Fitting a nanobody to a helix and a strand edge

The edge of a beta strand is an awkward thing to bind. Its backbone groups want hydrogen bonds at particular angles, and water supplies those for free. Here such an edge lay beside a helix, on a surface mixing polar and greasy side chains, so a binder had to replace that water while fitting both shapes. The target was a heavy-metal-associated domain-containing protein from an Ignavibacteria bacterium, and the binder was a nanobody of 126 residues. All structures and binding effects here are model predictions, and experiments might show something different.

Target sequence: MAEKILTIENMSCHHCVMAVQKELGKLPLNSFSVEIGSAKVNYDELKTTLEDIEKAVEEAGYKVRKD

Starting nanobody: EVQLLESGGGLVQAGDSLRLSCAASGRTDSTLVMGWFRQAPGKEREFVAAIATFNGNTYYADSVKGRFTISRDNAKNTVYLQMNSLKPEDTAIYYCAASTWFRNRDYPRESDFQYWGQGTQVTVSS

Predicted starting complex, target first:
Amino acid sequence: MAEKILTIENMSCHHCVMAVQKELGKLPLNSFSVEIGSAKVNYDELKTTLEDIEKAVEEAGYKVRKD
Amino acid sequence: EVQLLESGGGLVQAGDSLRLSCAASGRTDSTLVMGWFRQAPGKEREFVAAIATFNGNTYYADSVKGRFTISRDNAKNTVYLQMNSLKPEDTAIYYCAASTWFRNRDYPRESDFQYWGQGTQVTVSS
């Protein structure tokens, strides 16, 4: 089990939150929450990788800030 | 910072239908699950139905499956609970609830929800 907080660049509107929610909802995450500028995810590393999660955010139209 | 307002409760006869509404206001953009719980006198609050806002998936307690339908009006941030074939056992205070988290399991638990309405009484007489 892994937990991660993603900082999402250029995510400043309510429509942005919904777009990210929809894309994360397509993944088999254990749980997630999305706020302006961030997403919190809990996932099984056997089912989903951090790269898959980052690609889902990119599919919504936003970038994840690198640590 | 999400406010929930239930409406539609009342006194009905067994076999009747009733529709509950829950209007959400405030910072509703982060809300991922909305649903209904109920509490009968002397019992613990129990799950009734929920809908995931991002995909429209619905969840029902076994006791209401086939009789109750949850739906959502995306434009109004409002969920509805259509209750058909009501029984005296359905008598309870019905609470609307909302969560900013989605948890991937068979159905939501009471502890998953951060925001609660004040409740609306539904009474079903025989």

Residues are numbered sequentially along each chain, not by an antibody scheme. In the starting model, the binder's CDR3 loop ran along the target strand around F32, while CDR1 and CDR2 reached the helix carrying target Q21. At each step a script made one or more substitutions in the reference, meaning the best design so far.

Step 1, R103D in CDR3, left the binder's predicted hold on the target far looser. The arginine had rested against target S31, and with aspartate no reliable binding position emerged. Arginine offers a long hydrocarbon stem and a positive tip, whereas aspartate is short and negative, so either reach or charge may have mattered. The starting design remained the reference.

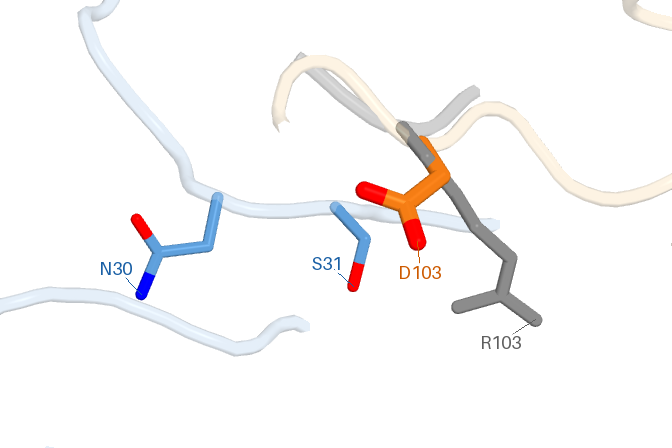
Binder R103D beside target N30 and S31, with the old side chain in gray, the new one in orange and target residues in blue. Dashes in these pictures mark polar contacts in a single prediction; only those that persist from model to model count as bonds in the text.

Step 2, F54R in CDR2, appeared highly detrimental to predicted binding. The phenylalanine had lain against target Q21, G25 and F32, bridging helix and strand. The arginine variant could not be placed with confidence, perhaps because a flexible, charged side chain is a poor replacement for a flat, nonpolar ring there. It was dropped.

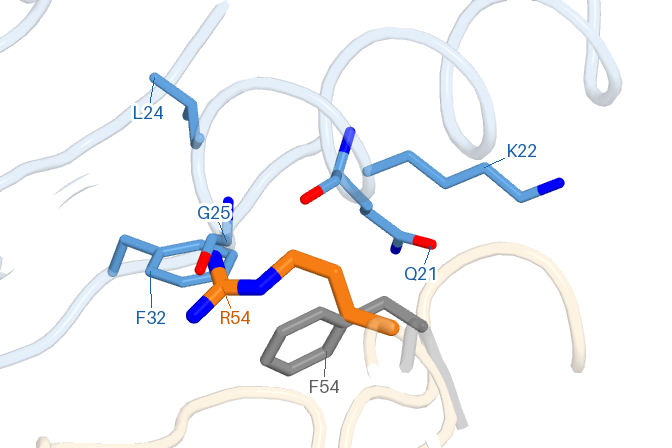
Binder F54R, laid onto the earlier design's pose, with target Q21, K22, G25 and F32.

Step 3 combined T31I in CDR1 with R103D and Y107Q in CDR3, and by the prediction this binder plausibly bound worse. Binder position 31 still only grazed target Q21, and position 107 had no lasting contact in either form. Aspartate 103 kept the contact with target S31, but binder T100 lost its backbone hydrogen bond to target S33. Step 1 makes R103D the natural suspect, though the contacts do not explain why the setback was smaller here. The reference stayed.

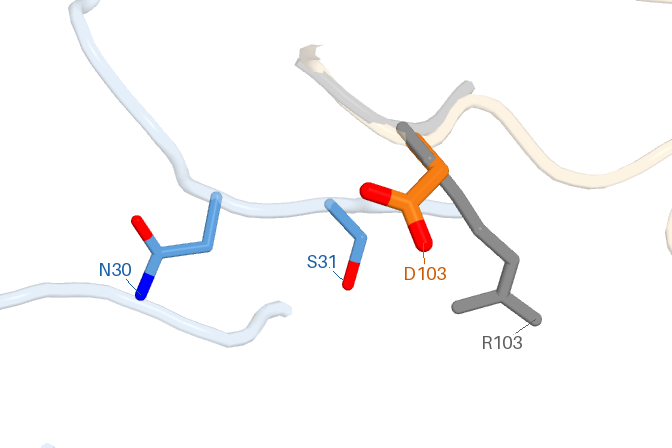
Binder R103D with target N30 and S31.

Step 4 put R27E in CDR1 and T100S and N104G in CDR3, which strongly disfavored computed binding. Binder R27 had only brushed target I36, and binder T100 had bonded to target S33. Binder N104 had done more, hydrogen bonding to the backbone of target L29 while touching target N30 and pairing with its backbone. Glycine removes that side chain and loosens the loop, but with no trustworthy pose the blame could not be divided. None of the three was kept.

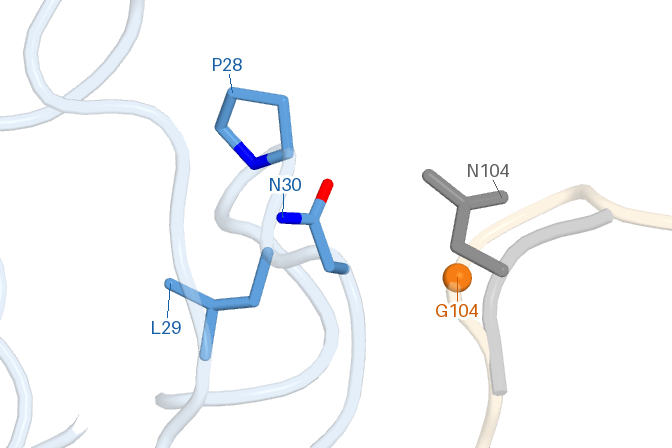
Binder N104G near target P28, L29 and N30.

Step 5, N104D alone, loosened the predicted hold relative to the reference. Aspartate preserved both the packing and the backbone pairing with target N30, but lost the bond to the backbone of target L29. The two side chains have nearly the same shape, yet only asparagine's amide can ordinarily donate a hydrogen bond to a backbone carbonyl. That donor probably mattered, and asparagine stayed.

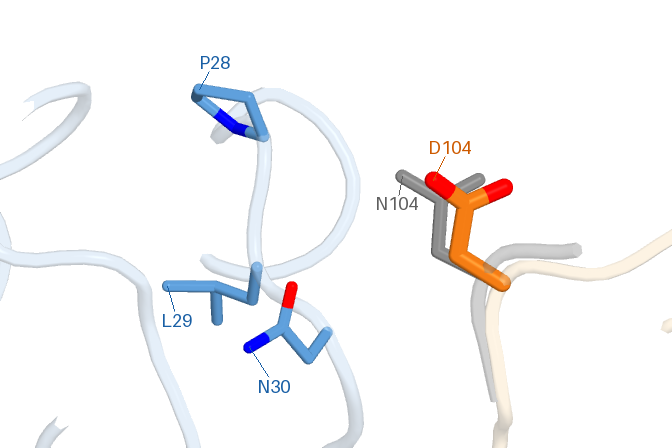
Binder N104D alongside target P28, L29 and N30.

Step 6, with D29L in CDR1 and F102L and N104M in CDR3, appeared very harmful to modelled binding. Binder D29 had touched target H14 and bonded through its backbone to target Q21, while binder F102 had leaned on target F32 and paired with its backbone. The variant found no convincing pose and was discarded. Methionine lacks the donor implicated in step 5, though the other two substitutions could also have contributed.

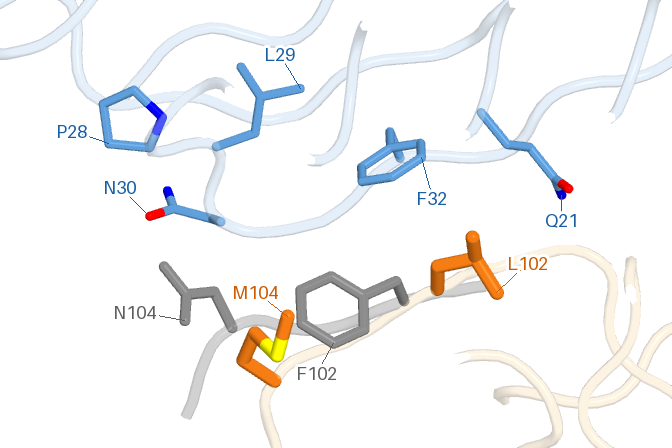
Binder F102L and N104M with target Q21, L29, N30 and F32.

Step 7 made L32A in CDR1, and with it in place the binder was predicted to bind far better. Leucine had pressed against target Q21 and F32, whereas alanine only skimmed Q21. Binder D29 also lost its backbone bond to target Q21, and binder F54 left target G25. These losses do not explain a gain. One possibility is that leucine crowded the interface and a methyl group let the surrounding loops settle more comfortably. The L32A design became the reference.

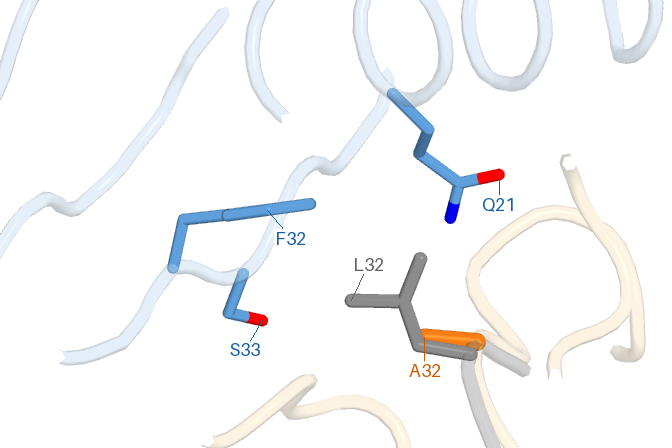
Binder L32A facing target Q21, F32 and S33.

Step 8, V33I in CDR1, had a roughly neutral influence on predicted binding. Neither valine nor the slightly larger isoleucine made steady contact with the target. Hydrogen bonds appeared elsewhere, from the backbone of binder S30 to target Q21 and from binder T100 to target S33, but brought no clear benefit. Valine was retained.

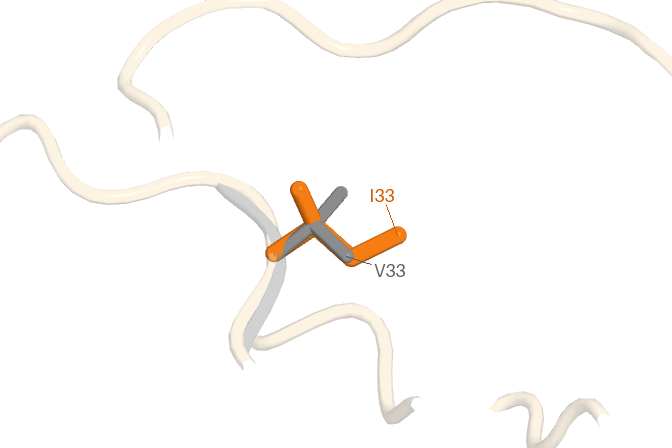
Binder V33I, with no target residue near enough to be drawn.

Step 9 joined D29Y and T31I in CDR1 with Y107Q in CDR3, and the predicted hold tightened. In the reference, binder D29 had touched target H14 and made a backbone hydrogen bond to it. Tyrosine gave up that bond but spread across target H14, V17 and I36, a largely nonpolar patch suited to an aromatic ring. Binder position 31 lost the backbone bond it had by then formed to target Q21, while binder S30 gained one, and position 107 still had no steady contact. Tyrosine seems the likeliest contributor, but it was never tested alone. All three substitutions joined L32A in the new reference.

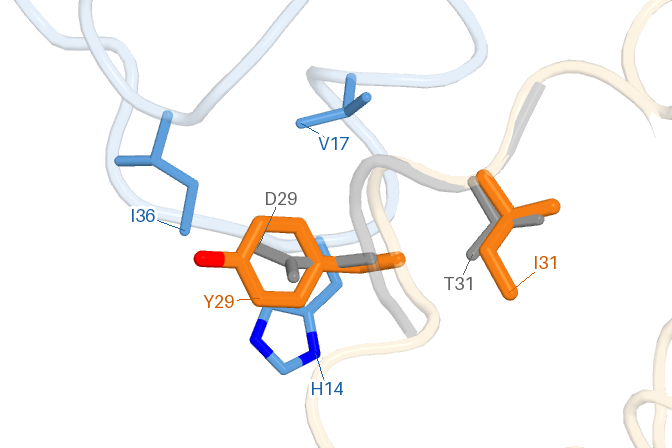
Binder D29Y and T31I with target H14, V17 and I36.

Step 10, made up of Y29D, A32L and V33I in CDR1, appeared detrimental to computed binding. Aspartate kept target H14 and regained a backbone bond to target Q21, but let go of target V17 and I36. Leucine again pressed on target Q21 and F32. Meanwhile binder F54 shifted from target K22 to G25, binder S30 lost its bond to target Q21, and binder R103 came off target S31. Such widespread shifts fit the idea that bulk at binder position 32 changes how the nanobody sits, although the two reversions could not be separated. The reference stood.

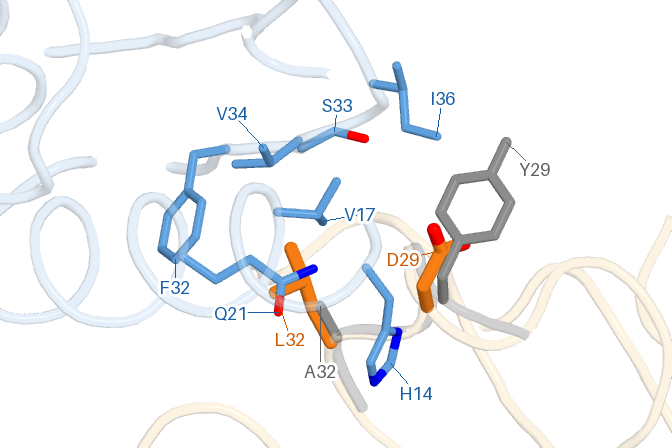
Binder Y29D and A32L among target H14, V17, Q21, F32 and I36.

Step 11 introduced Y29N, F54Y and N104G, one in each loop, and with them the binder was expected to bind far worse. Asparagine 29 reached only H14 of the target patch, and binder S30 lost its bond to target Q21. Glycine 104 gave up the bonds to target L29 and N30. Tyrosine 54 kept the phenylalanine's contacts and added target G25, so the visible losses lay mainly in CDR1 and CDR3. The variant was set aside.

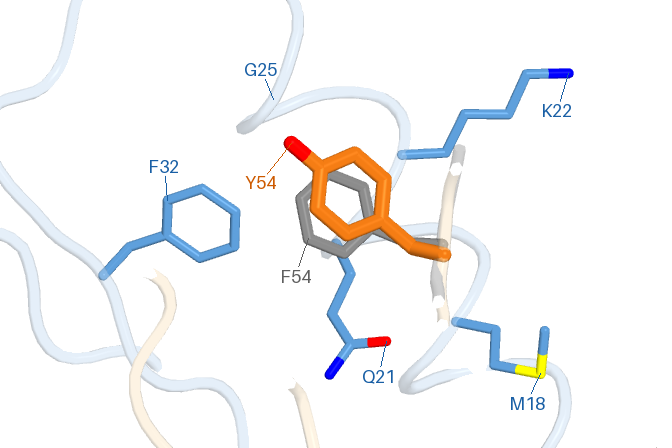
Binder F54Y against target M18, Q21, K22, G25 and F32.

Step 12 placed Y29L and I31Y in CDR1 and R103W in CDR3, which disfavored binding in the model. Leucine 29 scarcely reached target H14 and missed the rest of the patch, suggesting that being greasy was not sufficient there. Tyrosine 31 only grazed target Q21 and tryptophan 103 lay on target S31, much as their predecessors had. Binder S30 gained contact with target V17 but lost its hydrogen bond to the backbone of target V34. Nothing was carried forward.

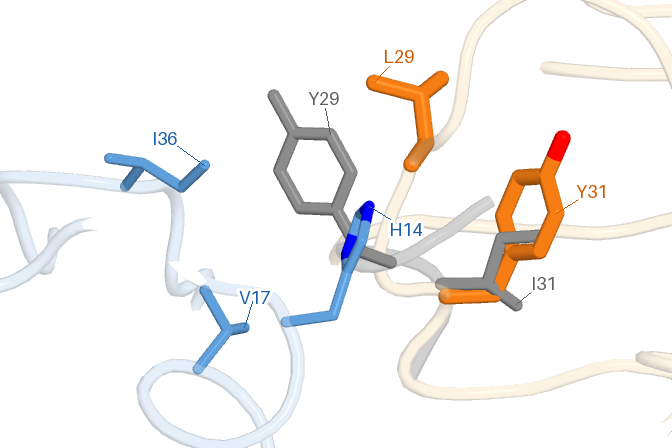
Binder Y29L and I31Y near target H14, V17 and I36.

Step 13, with Y29F and I31H in CDR1 and F54Y in CDR2, left the modelled hold much looser. Phenylalanine 29 lacked only tyrosine's hydroxyl, yet kept just a glancing contact with target H14. Histidine 31 remained at the fringe of target Q21, tyrosine 54 traded target K22 for G25, and binder S30 lost its bond to target V34. Removing one hydroxyl or adding the other may have shifted the loops, but histidine could not be ruled out. The reference was unchanged.

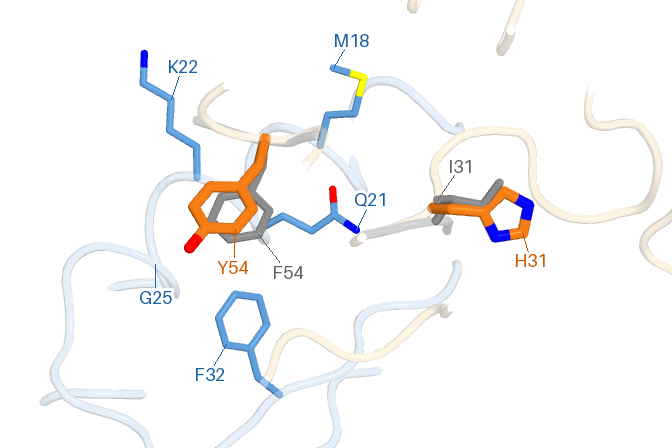
Binder F54Y and I31H with target M18, Q21, K22, G25 and F32.

Step 14, combining Y29W in CDR1 with F102G and R103G in CDR3, appeared severely detrimental to predicted binding. Despite its size, tryptophan covered only H14 of the target patch. Glycine 102 kept the backbone pairing with target F32 but had no ring to lay against it, and glycine 103 merely skimmed the strand. Binder S30 lost its bonds to target Q21 and V34, and binder N104 now bonded to target L29 through its backbone instead of its side chain. A new salt bridge from binder R27 to target E35 did not rescue the design, which was dropped. Adjacent glycines may also have made CDR3 too flexible.

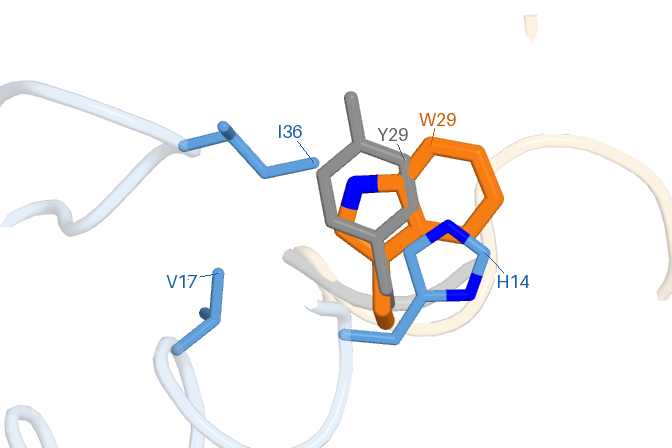
Binder Y29W beside target H14, V17 and I36.

Step 15 made W101I, F102Y and N104G, all in CDR3, and the model indicated that this binder plausibly bound worse. Tryptophan 101 had covered target S31, F32, S33 and K40, whereas the smaller isoleucine only brushed the strand. Tyrosine 102 preserved the contacts with target F32, but glycine 104 lost steady touch with the target. Binder Y29 also slipped off target V17, and binder S30 and T100 lost their backbone bonds to target Q21 and S33. The missing indole and amide seem the likeliest causes, and the set was not kept.

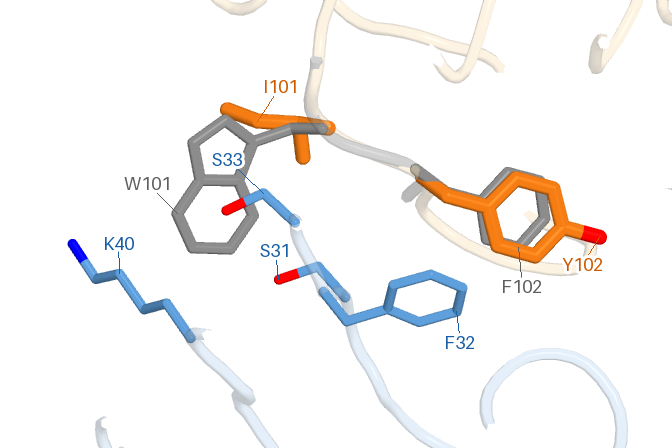
Binder W101I and F102Y along target S31, F32, S33 and K40.

Step 16, T100L in CDR3, had an essentially neutral influence on computed binding. Leucine kept the hydrogen bond to target S33, which ran through the binder's backbone and so presumably did not need threonine's hydroxyl. Binder Y29 lost target V17 and binder S30 lost its bond to target Q21 at no clear cost, a caution against reading much into either contact alone. Threonine stayed.

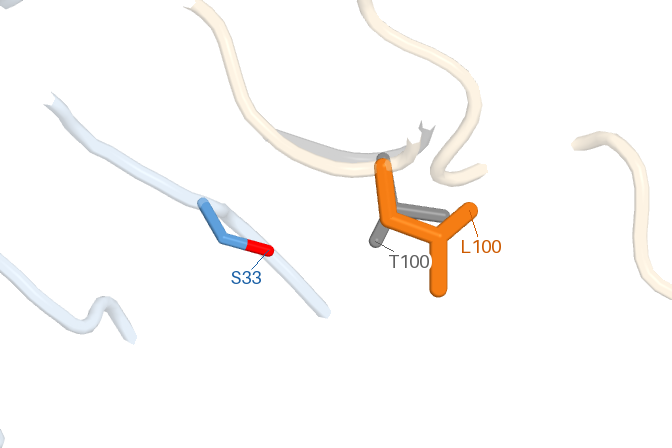
Binder T100L next to target S33.

The best design overall was the one from step 9, carrying D29Y, T31I, L32A and Y107Q. It was predicted to bind far better than the starting nanobody, and its interface was modelled with confidence.

Final nanobody: EVQLLESGGGLVQAGDSLRLSCAASGRTYSIAVMGWFRQAPGKEREFVAAIATFNGNTYYADSVKGRFTISRDNAKNTVYLQMNSLKPEDTAIYYCAASTWFRNRDQPRESDFQYWGQGTQVTVSS

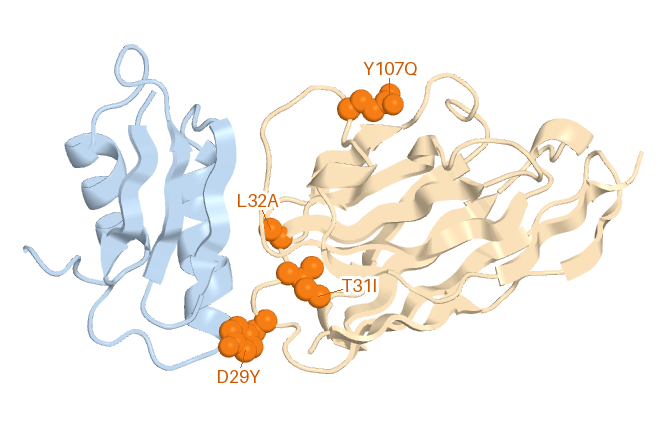
The whole final complex, with the target in pale blue, the binder in pale orange and the side chains that differ from the start as orange spheres.

Along this target's strand edge, the predictions favor a CDR3 that combines backbone hydrogen bonds with aromatic cover. Binder positions 100, 102 and 104 supplied the backbone bonds, and binder W101 and F102 supplied the rings, although neither ring was tested alone. Single substitutions supported keeping asparagine at 104, probably as a donor to the backbone of target L29, and arginine at 103. Aspartate was unfavorable at both, and every design that added glycine to this stretch fared worse. Binder position 100 tolerated leucine.

On the helix side, the predictions favor a small residue at binder position 32, where alanine gave the clearest gain despite touching less of the target. They also favor phenylalanine over arginine at binder position 54, and neither combination with tyrosine there helped. At binder position 29, tyrosine was the only residue seen to span target H14, V17 and I36, though its benefit came as part of a group, and neighboring binder S30 offered a hydroxyl to the backbone of target V34. Binder positions 31, 33 and 107 showed little or no side-chain contact. What the predictions discourage is bulk at binder position 32, charge at 54, and stripping CDR3 of the side chains that line the target's strand.